# A minibinder against the strand edge of an Acidobacteriota nucleotidyltransferase

An arginine on a target strand lay at the centre of this site, with tyrosines and aspartates around it. The target was a nucleotidyltransferase from an Acidobacteriota bacterium, possibly a single domain of it, and the binder was an 84-residue miniprotein. Nothing was measured: the structures were computed, and each change in binding reflects how a structure prediction model rated that variant's interface.

Target sequence: MDRDEMLRAFRAFESEGLEYVLIGATAMGFHGLVRATEDIDLLVRASEQNIERLRQAFRKAYASDPHIDDIQSTDLLGDYPVVRYYPPSGDLFFDVMTRIGEVASFDTVEAEVKEVEGIHVRVATPEALYLLKRDTVRPLDRSDAAALRERFNLKDNK

Starting binder: QNIEYFRLAEGVPASFVEIDENGKLDLDIDNYDPEQENEPVIFEYDVDSDILYVYKGGKRAKVVIARKLLESLIDKLYIVRISQ

The two are predicted to dock like this:
């Protein structure tokens, strides 16, 4: 993971006031469960205003491209609430999502703020990450849930 | 309308491409599942909008500003253009 590219993106998210929670493998890394990944998973508030903030943040962090307008709230509010963005430069890519199945959205996933080099990153808590991974059918996600449960002494009754 | 179609190159397992129920794309060349060996995977690239759609198992993923990804998949010989 290119640290400077990652921090440039999160600075832009903060600067534009993007309403998001960092989830997935990169979020686990912020909690000390380091995984090799170039994927940034963002759970964002499902509103046109927030999606415009996301587009403006990407334009700030990366070269402006009119095709970024194809990140649309109509896609993200539909049957497939995930859009993958591959920036025209750098090594990272982003999965932007408004919900995860029927169980999670921006409003339901608990987050905490991590500060890195003066940049504030909203990261899903270990318990929130555990709950997101616990109910998956994917074996690797269940392994991650077990690691989170052990490291953070989490309970299943929530 | 300027649409290019691609398929997995010969020898690339269908399990290289996974799409979850939400449309999240996962590409992992080391992911091998023989139960998926005959699963069709189609890549649909809109040249004018730079949008890539990936279809597998009745699910769809959307990638915007997709040219860099598409060129990488071609250069690594993971996909090939379906005839024109």
């Amino acid at each position: 993971m290119d640290r400077d590219e990652m921090l440039r993106a999160f600075r832009a998210f903060e600067s534009e006031g993007l309403e998001y929670v960092l989830i997935g493998a990169t979020a686990m890394g912020f909690h000390g469960l380091v995984r090799a990944t170039e994927d940034i998973d963002l759970l964002v508030r499902a509103s046109e205003q927030n999606i415009e903030r996301l587009r403006q943040a990407f334009r700030k962090a990366y070269a402006s491209d009119p095709h970024i307008d194809d990140i649309q709230s109509t896609d993200l509010l539909g049957d497939y609430p995930v859009v993958r963005y591959y920036p025209p430069s750098g090594d990272l890519f982003f999965d932007v999502m408004t919900r995860i199945g029927e169980v999670a959205s921006f409003d339901t996933v608990e987050a905490e703020v991590k500060e890195v080099e003066g940049i504030h990153v909203r990261v899903a808590t270990p318990e929130a990450l555990y709950l997101l991974k616990r109910d998956t059918v994917r074996p690797l996600d269940r392994s991650d849930a077990a690691a989170l449960r052990e490291r953070f002494n989490l309970k299943d009754n929530k | 309308q300027n649409i290019e179609y691609f398929r997995l190159a010969e020898g690339v397992p269908a399990s290289f491409v996974e799409i979850d129920e939400n449309g999240k794309l996962d590409l992992d060349i080391d992911n091998y599942d023989p139960e998926q060996e005959n699963e069709p995977v189609i890549f649909e690239y809109d040249v004018d909008s730079d949008i890539l759609y990936v279809y597998k198992g009745g699910k769809r993923a959307k990638v915007v500003i997709a040219r860099k990804l598409l060129e990488s998949l071609i250069d690594k010989l993971y996909i090939v253009r379906i005839s024109q």

That arginine, target Arg84, was contacted by two binder strands, one carrying Leu25 and the other Lys62 to Val64. Every swap below was in the binder, and each variant was built on and compared with the working design, the best up to that point.

## The strands at Arg84 and the nearby loops

The p.Val64Asp variant scored far below the starting design. Binder Val64 had made backbone hydrogen bonds with target Arg84 and Tyr86 while nestling against Asp70, Ile71, Val83 and Tyr85. With aspartate, the model could not place the binder reliably. A carboxylate was probably costly to bury among greasy side chains and beside another acid.

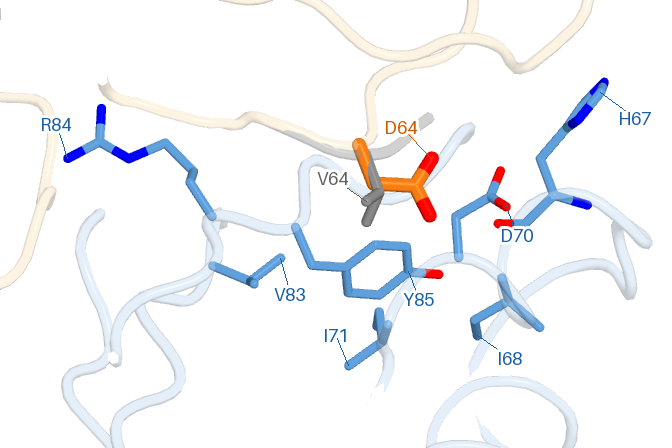
The p.Val64Asp swap laid onto the earlier pose near target Asp70, Ile71, Val83 and Tyr85, with the old side chain gray, the new one orange and target residues blue. Here and below, any dashes link polar atoms that lie close in one sampled model; the text counts only contacts that most of the models share.

With p.Glu21Asn, predicted binding was essentially unchanged. Glutamate and asparagine alike only grazed target Asp79 and Tyr80 from a binder loop, so the charge seemed to matter little. The swap was not kept.

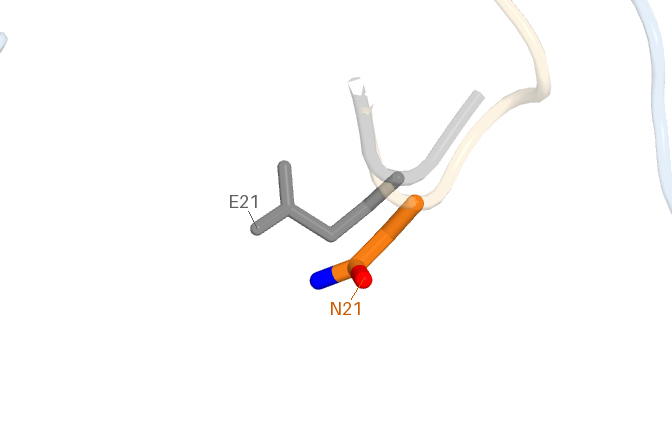
The p.Glu21Asn swap, with no target residue close enough to be drawn.

Predicted binding was far weaker with p.Val64Glu. No dependable pose replaced valine's fit against target Ile71 and Val83. The acid's extra reach offered no rescue, which suggested that this pocket disfavored negative charge at either length.

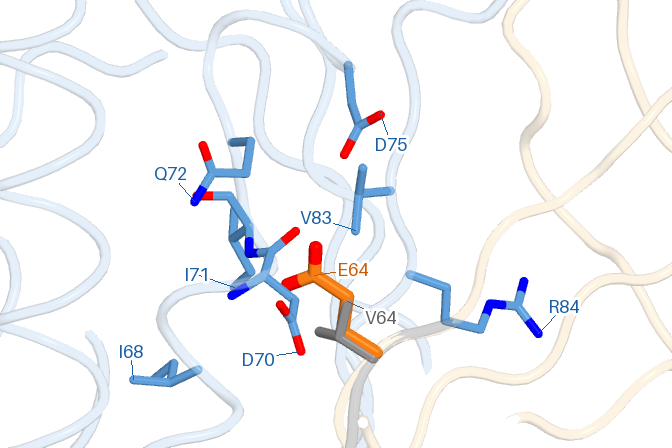
The p.Val64Glu swap laid onto the earlier pose near target Asp70, Ile71, Asp75 and Val83.

The p.Ser49Gln variant scored about level with the working design and was set aside. Both residues hydrogen-bonded to target His67 through the binder's backbone, a contact that needed no particular side chain.

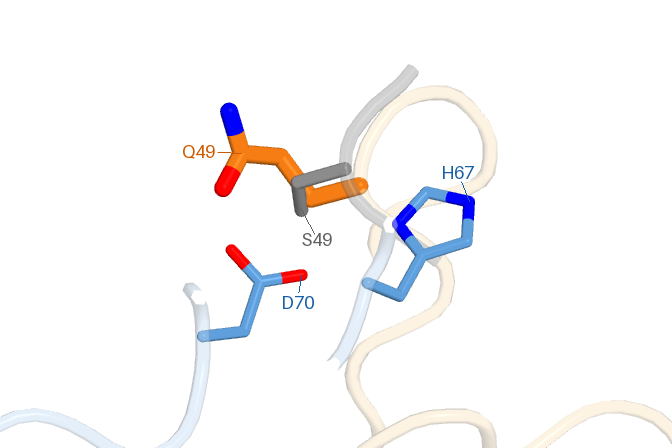
The p.Ser49Gln swap beside target His67 and Asp70.

By the model, p.Leu25Lys made the binder far less likely to bind. Leucine had rested on target Arg84 and hydrogen-bonded to it through the backbone, whereas the lysine variant had no convincing pose. Arginine's hydrocarbon stem and flat head can support a nonpolar neighbor. Lysine probably gave up that fit and added repulsion.

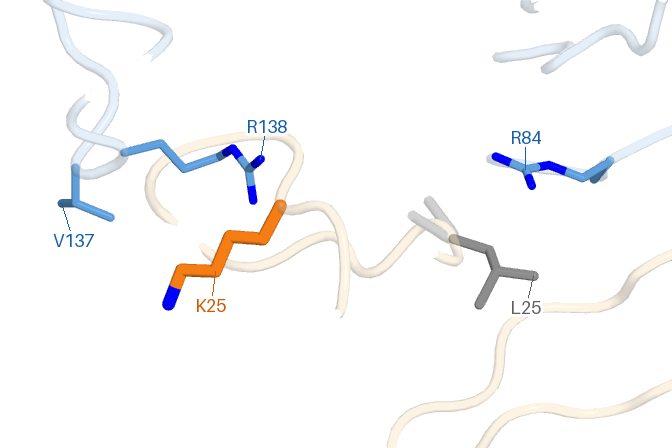
The p.Leu25Lys swap laid onto the earlier pose near target Arg84, Val137 and Arg138.

## The face along Tyr80, Asp75 and Tyr85

Together, p.Arg60Leu and p.Ile65Trp scored below the working design. Binder Arg60 had lain against target Tyr80, and binder Ile65 against target Asp65, His67, Tyr85 and Pro88. The variant's placement was uncertain. Tryptophan may have crowded its recess, or leucine may have suited the tyrosine ring less well, but the effects could not be separated.

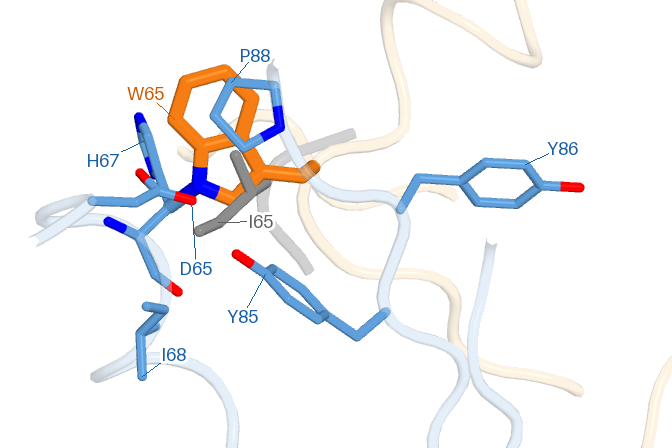
The p.Ile65Trp swap among target Asp65, His67, Tyr85 and Pro88.

The p.Lys62Arg swap weakened predicted binding. Binder Lys62 had formed a salt bridge with target Asp75, a hydrogen bond to the Asp70 backbone and a backbone pairing with Arg84. Arginine retained the charge, yet the model lost confidence in the pose. Lysine's compact amine probably fitted between these partners better than a broad guanidinium group.

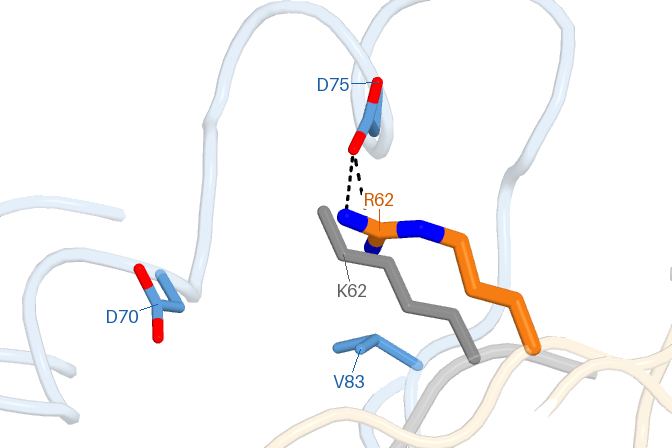
The p.Lys62Arg swap near target Asp70, Asp75 and Val83.

Combining p.Lys24Ser with p.Lys62Arg gave a score far below the working design's, again without a reliable pose. Binder Lys24 had formed a salt bridge with target Asp41 and leaned on Val82 and Asp95. The drop exceeded that of p.Lys62Arg alone, suggesting a further cost from serine, which is short and uncharged.

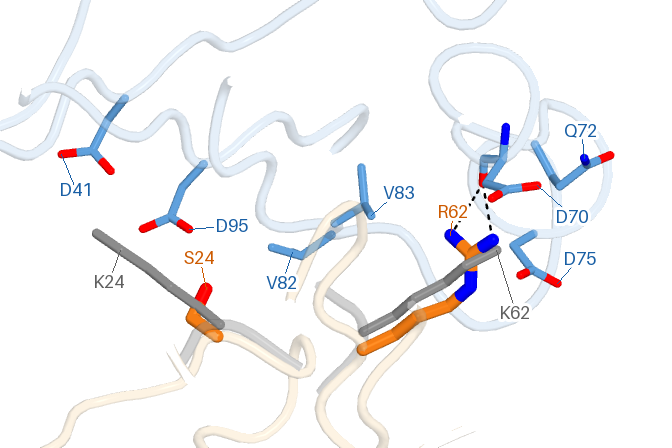
The p.Lys24Ser and p.Lys62Arg swaps near target Asp41, Asp70, Asp75, Val82 and Asp95.

## The rim of the interface

The variant carrying p.Gln36Glu and p.Ile51Leu scored above the working design and replaced it. Binder position 36 had no steady target contact before or after. Ile51 had touched target Asp70, but leucine did not do so consistently, and binder Val64 lost its contact with Tyr85. These changes did not explain the gain, and neither swap could be credited alone.

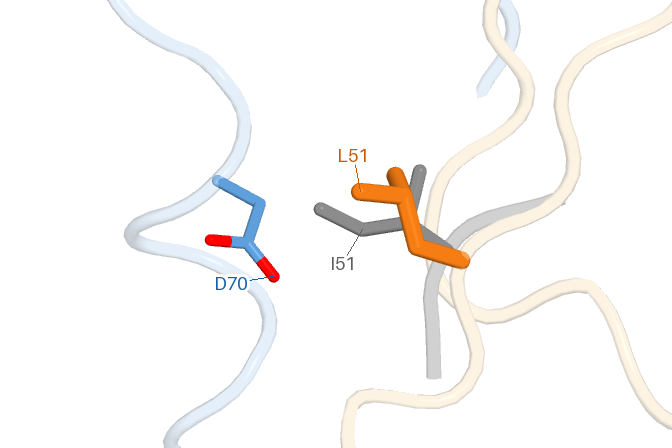
The p.Ile51Leu swap beside target Asp70.

Predicted binding grew stronger with p.Tyr32Glu, which was carried forward. Neither tyrosine nor glutamate made a lasting target contact from this binder loop. Binder Val64 did regain its packing on target Tyr85, so any benefit was probably indirect.

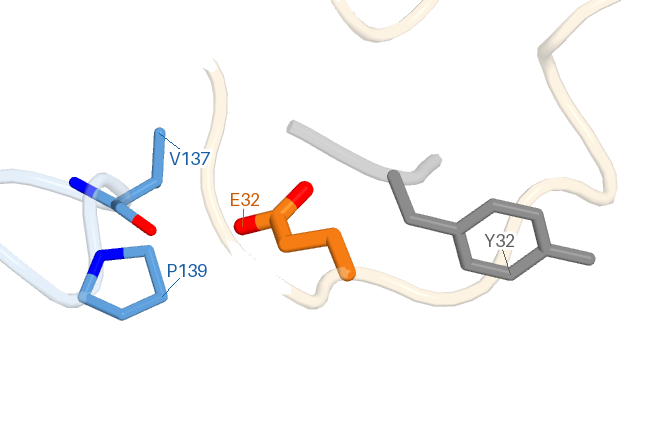
The p.Tyr32Glu swap, with target Val137 and Pro139.

## The Asp41 patch and the flanks of Arg84

The p.Lys24Met variant was less likely to bind, by the model. In the working design, binder Lys24 formed salt bridges with target Asp41 and Asp95 and packed against Val82, Asp95 and Met97. Methionine preserved the packing but lost both salt bridges. Together with the serine result, this pointed to a need for positive charge as well as length.

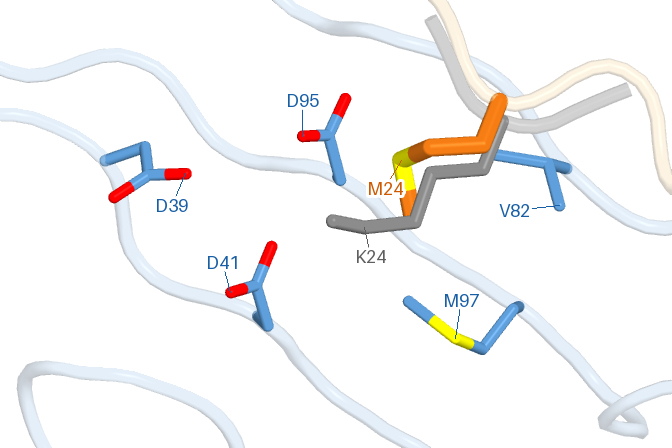
The p.Lys24Met swap among target Asp41, Val82, Asp95 and Met97.

Pairing p.Glu21Gln with p.Leu25Glu left predicted binding far weaker, and no trustworthy pose emerged. Binder Glu21 had only brushed target Gly101, while Leu25 had sat on Arg84. Since position 21 had tolerated asparagine, the loss of leucine was the likelier cause, even though glutamate could in principle pair with arginine.

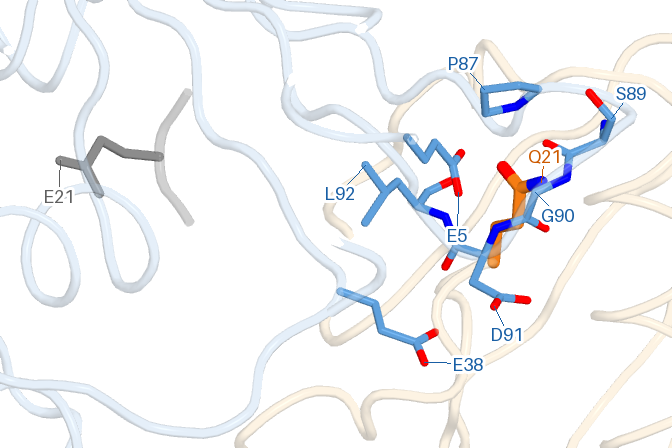
The p.Glu21Gln swap laid onto the earlier pose, with target residues including Glu38, Pro87, Ser89 and Gly90.

With p.Ala66Val and p.Leu77Ile, the score fell far below that of the working design. Binder Ala66, in a helix, had made glancing contact with target His67. Valine had no steady contact, nor did either residue at loop position 77. The contacts left the drop unexplained, although both new residues branch next to the backbone and might have strained the binder's fold.

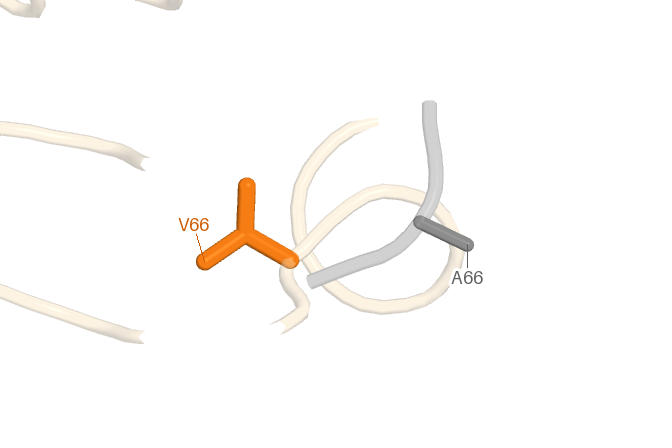
The p.Ala66Val swap, with the old binder laid onto the new pose and no target residue close enough to be drawn.

The model rated p.Asn22Phe with p.Gly23Asn far less likely to bind and could not settle on a pose. Binder Asn22 had hydrogen-bonded to the backbone of target Gly101 and touched Pro81, while Gly23 skimmed Tyr80 and Val82. Phenylalanine's side chain cannot make that bond, and asparagine added bulk where there had been none. Either could have been responsible.

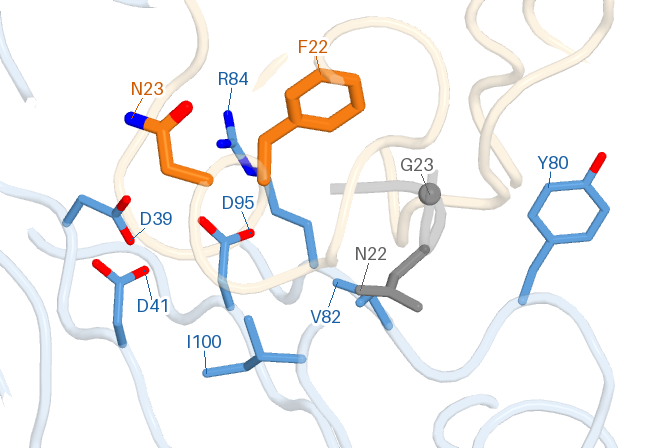
The p.Asn22Phe and p.Gly23Asn swaps laid onto the earlier pose near target Tyr80, Val82, Arg84 and Ile100.

On its own, p.Leu25Gln scored far below the working design. Leucine's packing and backbone bond at target Arg84 gave way to an uncertain pose. Positive, negative and neutral polar replacements had now all accompanied large drops, which implicated the loss of a hydrophobic side chain more than any particular charge.

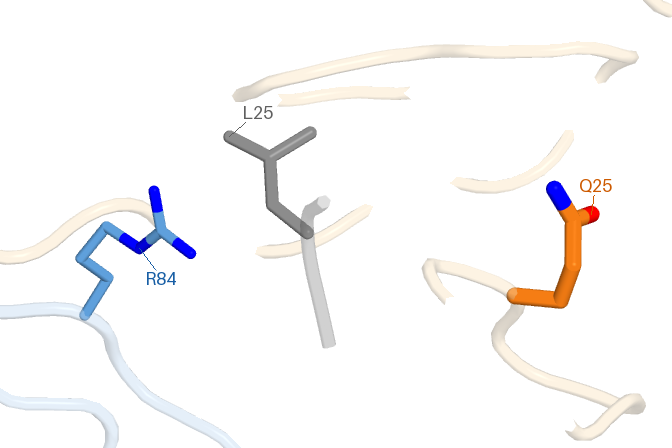
The p.Leu25Gln swap laid onto the earlier pose beside target Arg84.

## The recesses at Pro88 and Val82

The p.Ile65Ala swap made predicted binding far stronger and joined the working design. By this stage, binder Ile65 packed only on target Tyr86. Alanine instead settled against His67, Tyr85 and Pro88, and binder Lys68 gained a contact with Pro88. The smaller side chain probably let this loop seat more closely, a reading consistent with the earlier tryptophan variant.

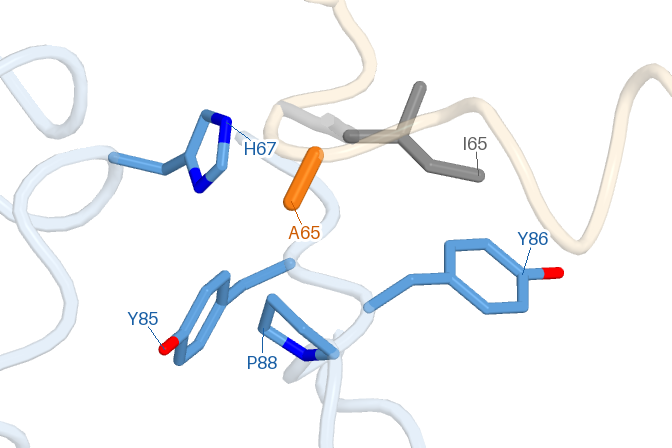
The p.Ile65Ala swap among target His67, Tyr85, Tyr86 and Pro88.

Predicted binding barely moved with p.Leu51Ile and p.Ala65Gly, and the pair was not adopted. Binder Leu51 now touched target Asp70, as did the restored isoleucine. Glycine only grazed His67 and Tyr86, and binder Lys68 lost its contact with Pro88. Small size at position 65 therefore seemed to matter more than alanine's particular contacts, though the two swaps could have offset each other.

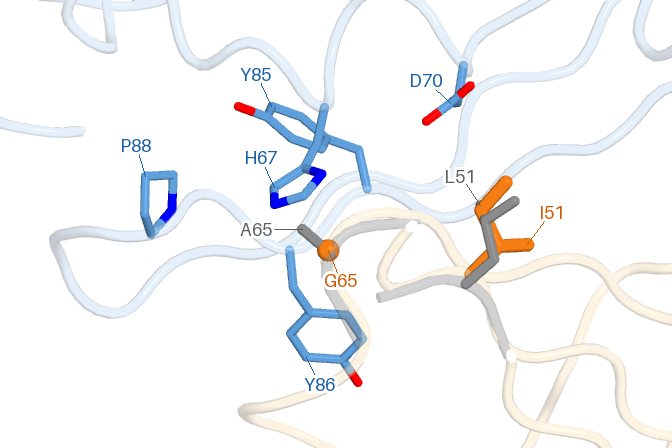
The p.Leu51Ile and p.Ala65Gly swaps near target His67, Asp70, Tyr85, Tyr86 and Pro88.

The p.Gly23Ala variant scored below the working design. Glycine had skimmed target Tyr80 and Val82, whereas alanine lightly touched Arg138 in a shifted pose. Binder Asn22 lost Pro81 and its hydrogen bond to Gly101, and binder Gly58 lost its backbone bond to Tyr80. New contacts from binder Tyr53 and Lys62 to Tyr80, and from Arg60 to Asp79, did not compensate. Even a methyl group seemed too much here, in keeping with the asparagine variant.

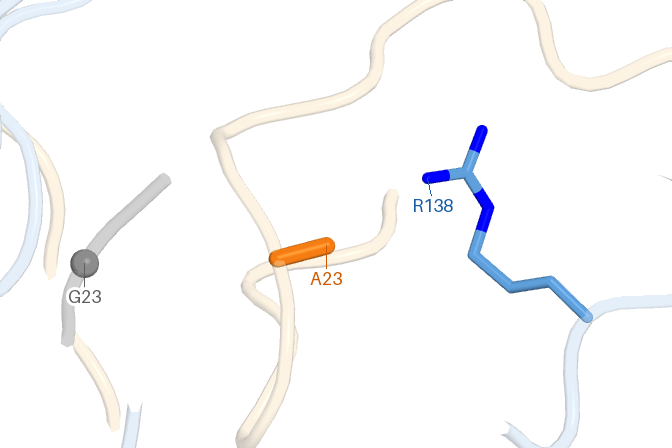
The p.Gly23Ala swap near target Arg138, with the old binder laid onto the new pose.

## What the site asked of a binder

The best design overall carried p.Tyr32Glu, p.Gln36Glu, p.Ile51Leu and p.Ile65Ala. It scored far above the start, with a confidently predicted interface.

Final binder: QNIEYFRLAEGVPASFVEIDENGKLDLDIDNEDPEEENEPVIFEYDVDSDLLYVYKGGKRAKVVAARKLLESLIDKLYIVRISQ

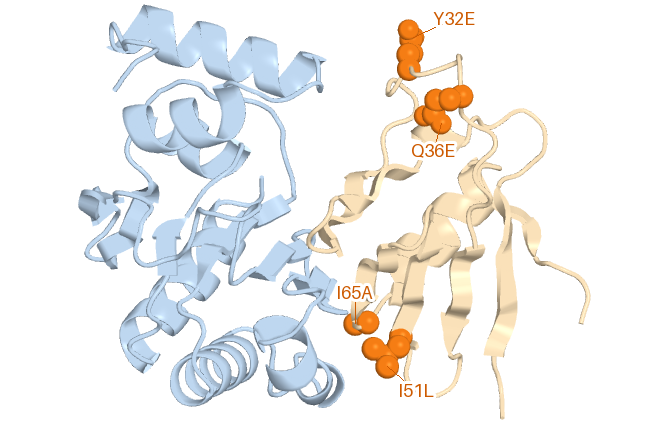
The whole final complex, with the target pale blue, the binder pale orange and the side chains that differ from the start shown as orange spheres.

The predictions favored a binder strand paired with the backbone of target Arg84 and Tyr86, with nonpolar Val64 against target Ile71, Val83 and Tyr85, and Leu25 resting on Arg84 from another strand. On either side, they favored binder lysines: Lys24 at target Asp41 and Asp95, and Lys62 at Asp75 and the Asp70 backbone.

They also favored small residues at close approaches, namely glycine at binder position 23 and alanine, or possibly glycine, at 65. Binder positions 21 and 49 tolerated the polar swaps tried, while the gains involving 32, 36 and 51 had no direct explanation in the contacts. The changes to avoid, by the model, were acids at 64, polar or charged residues at 25, loss of charge at 24, arginine at 62 and added bulk at 23 or 65.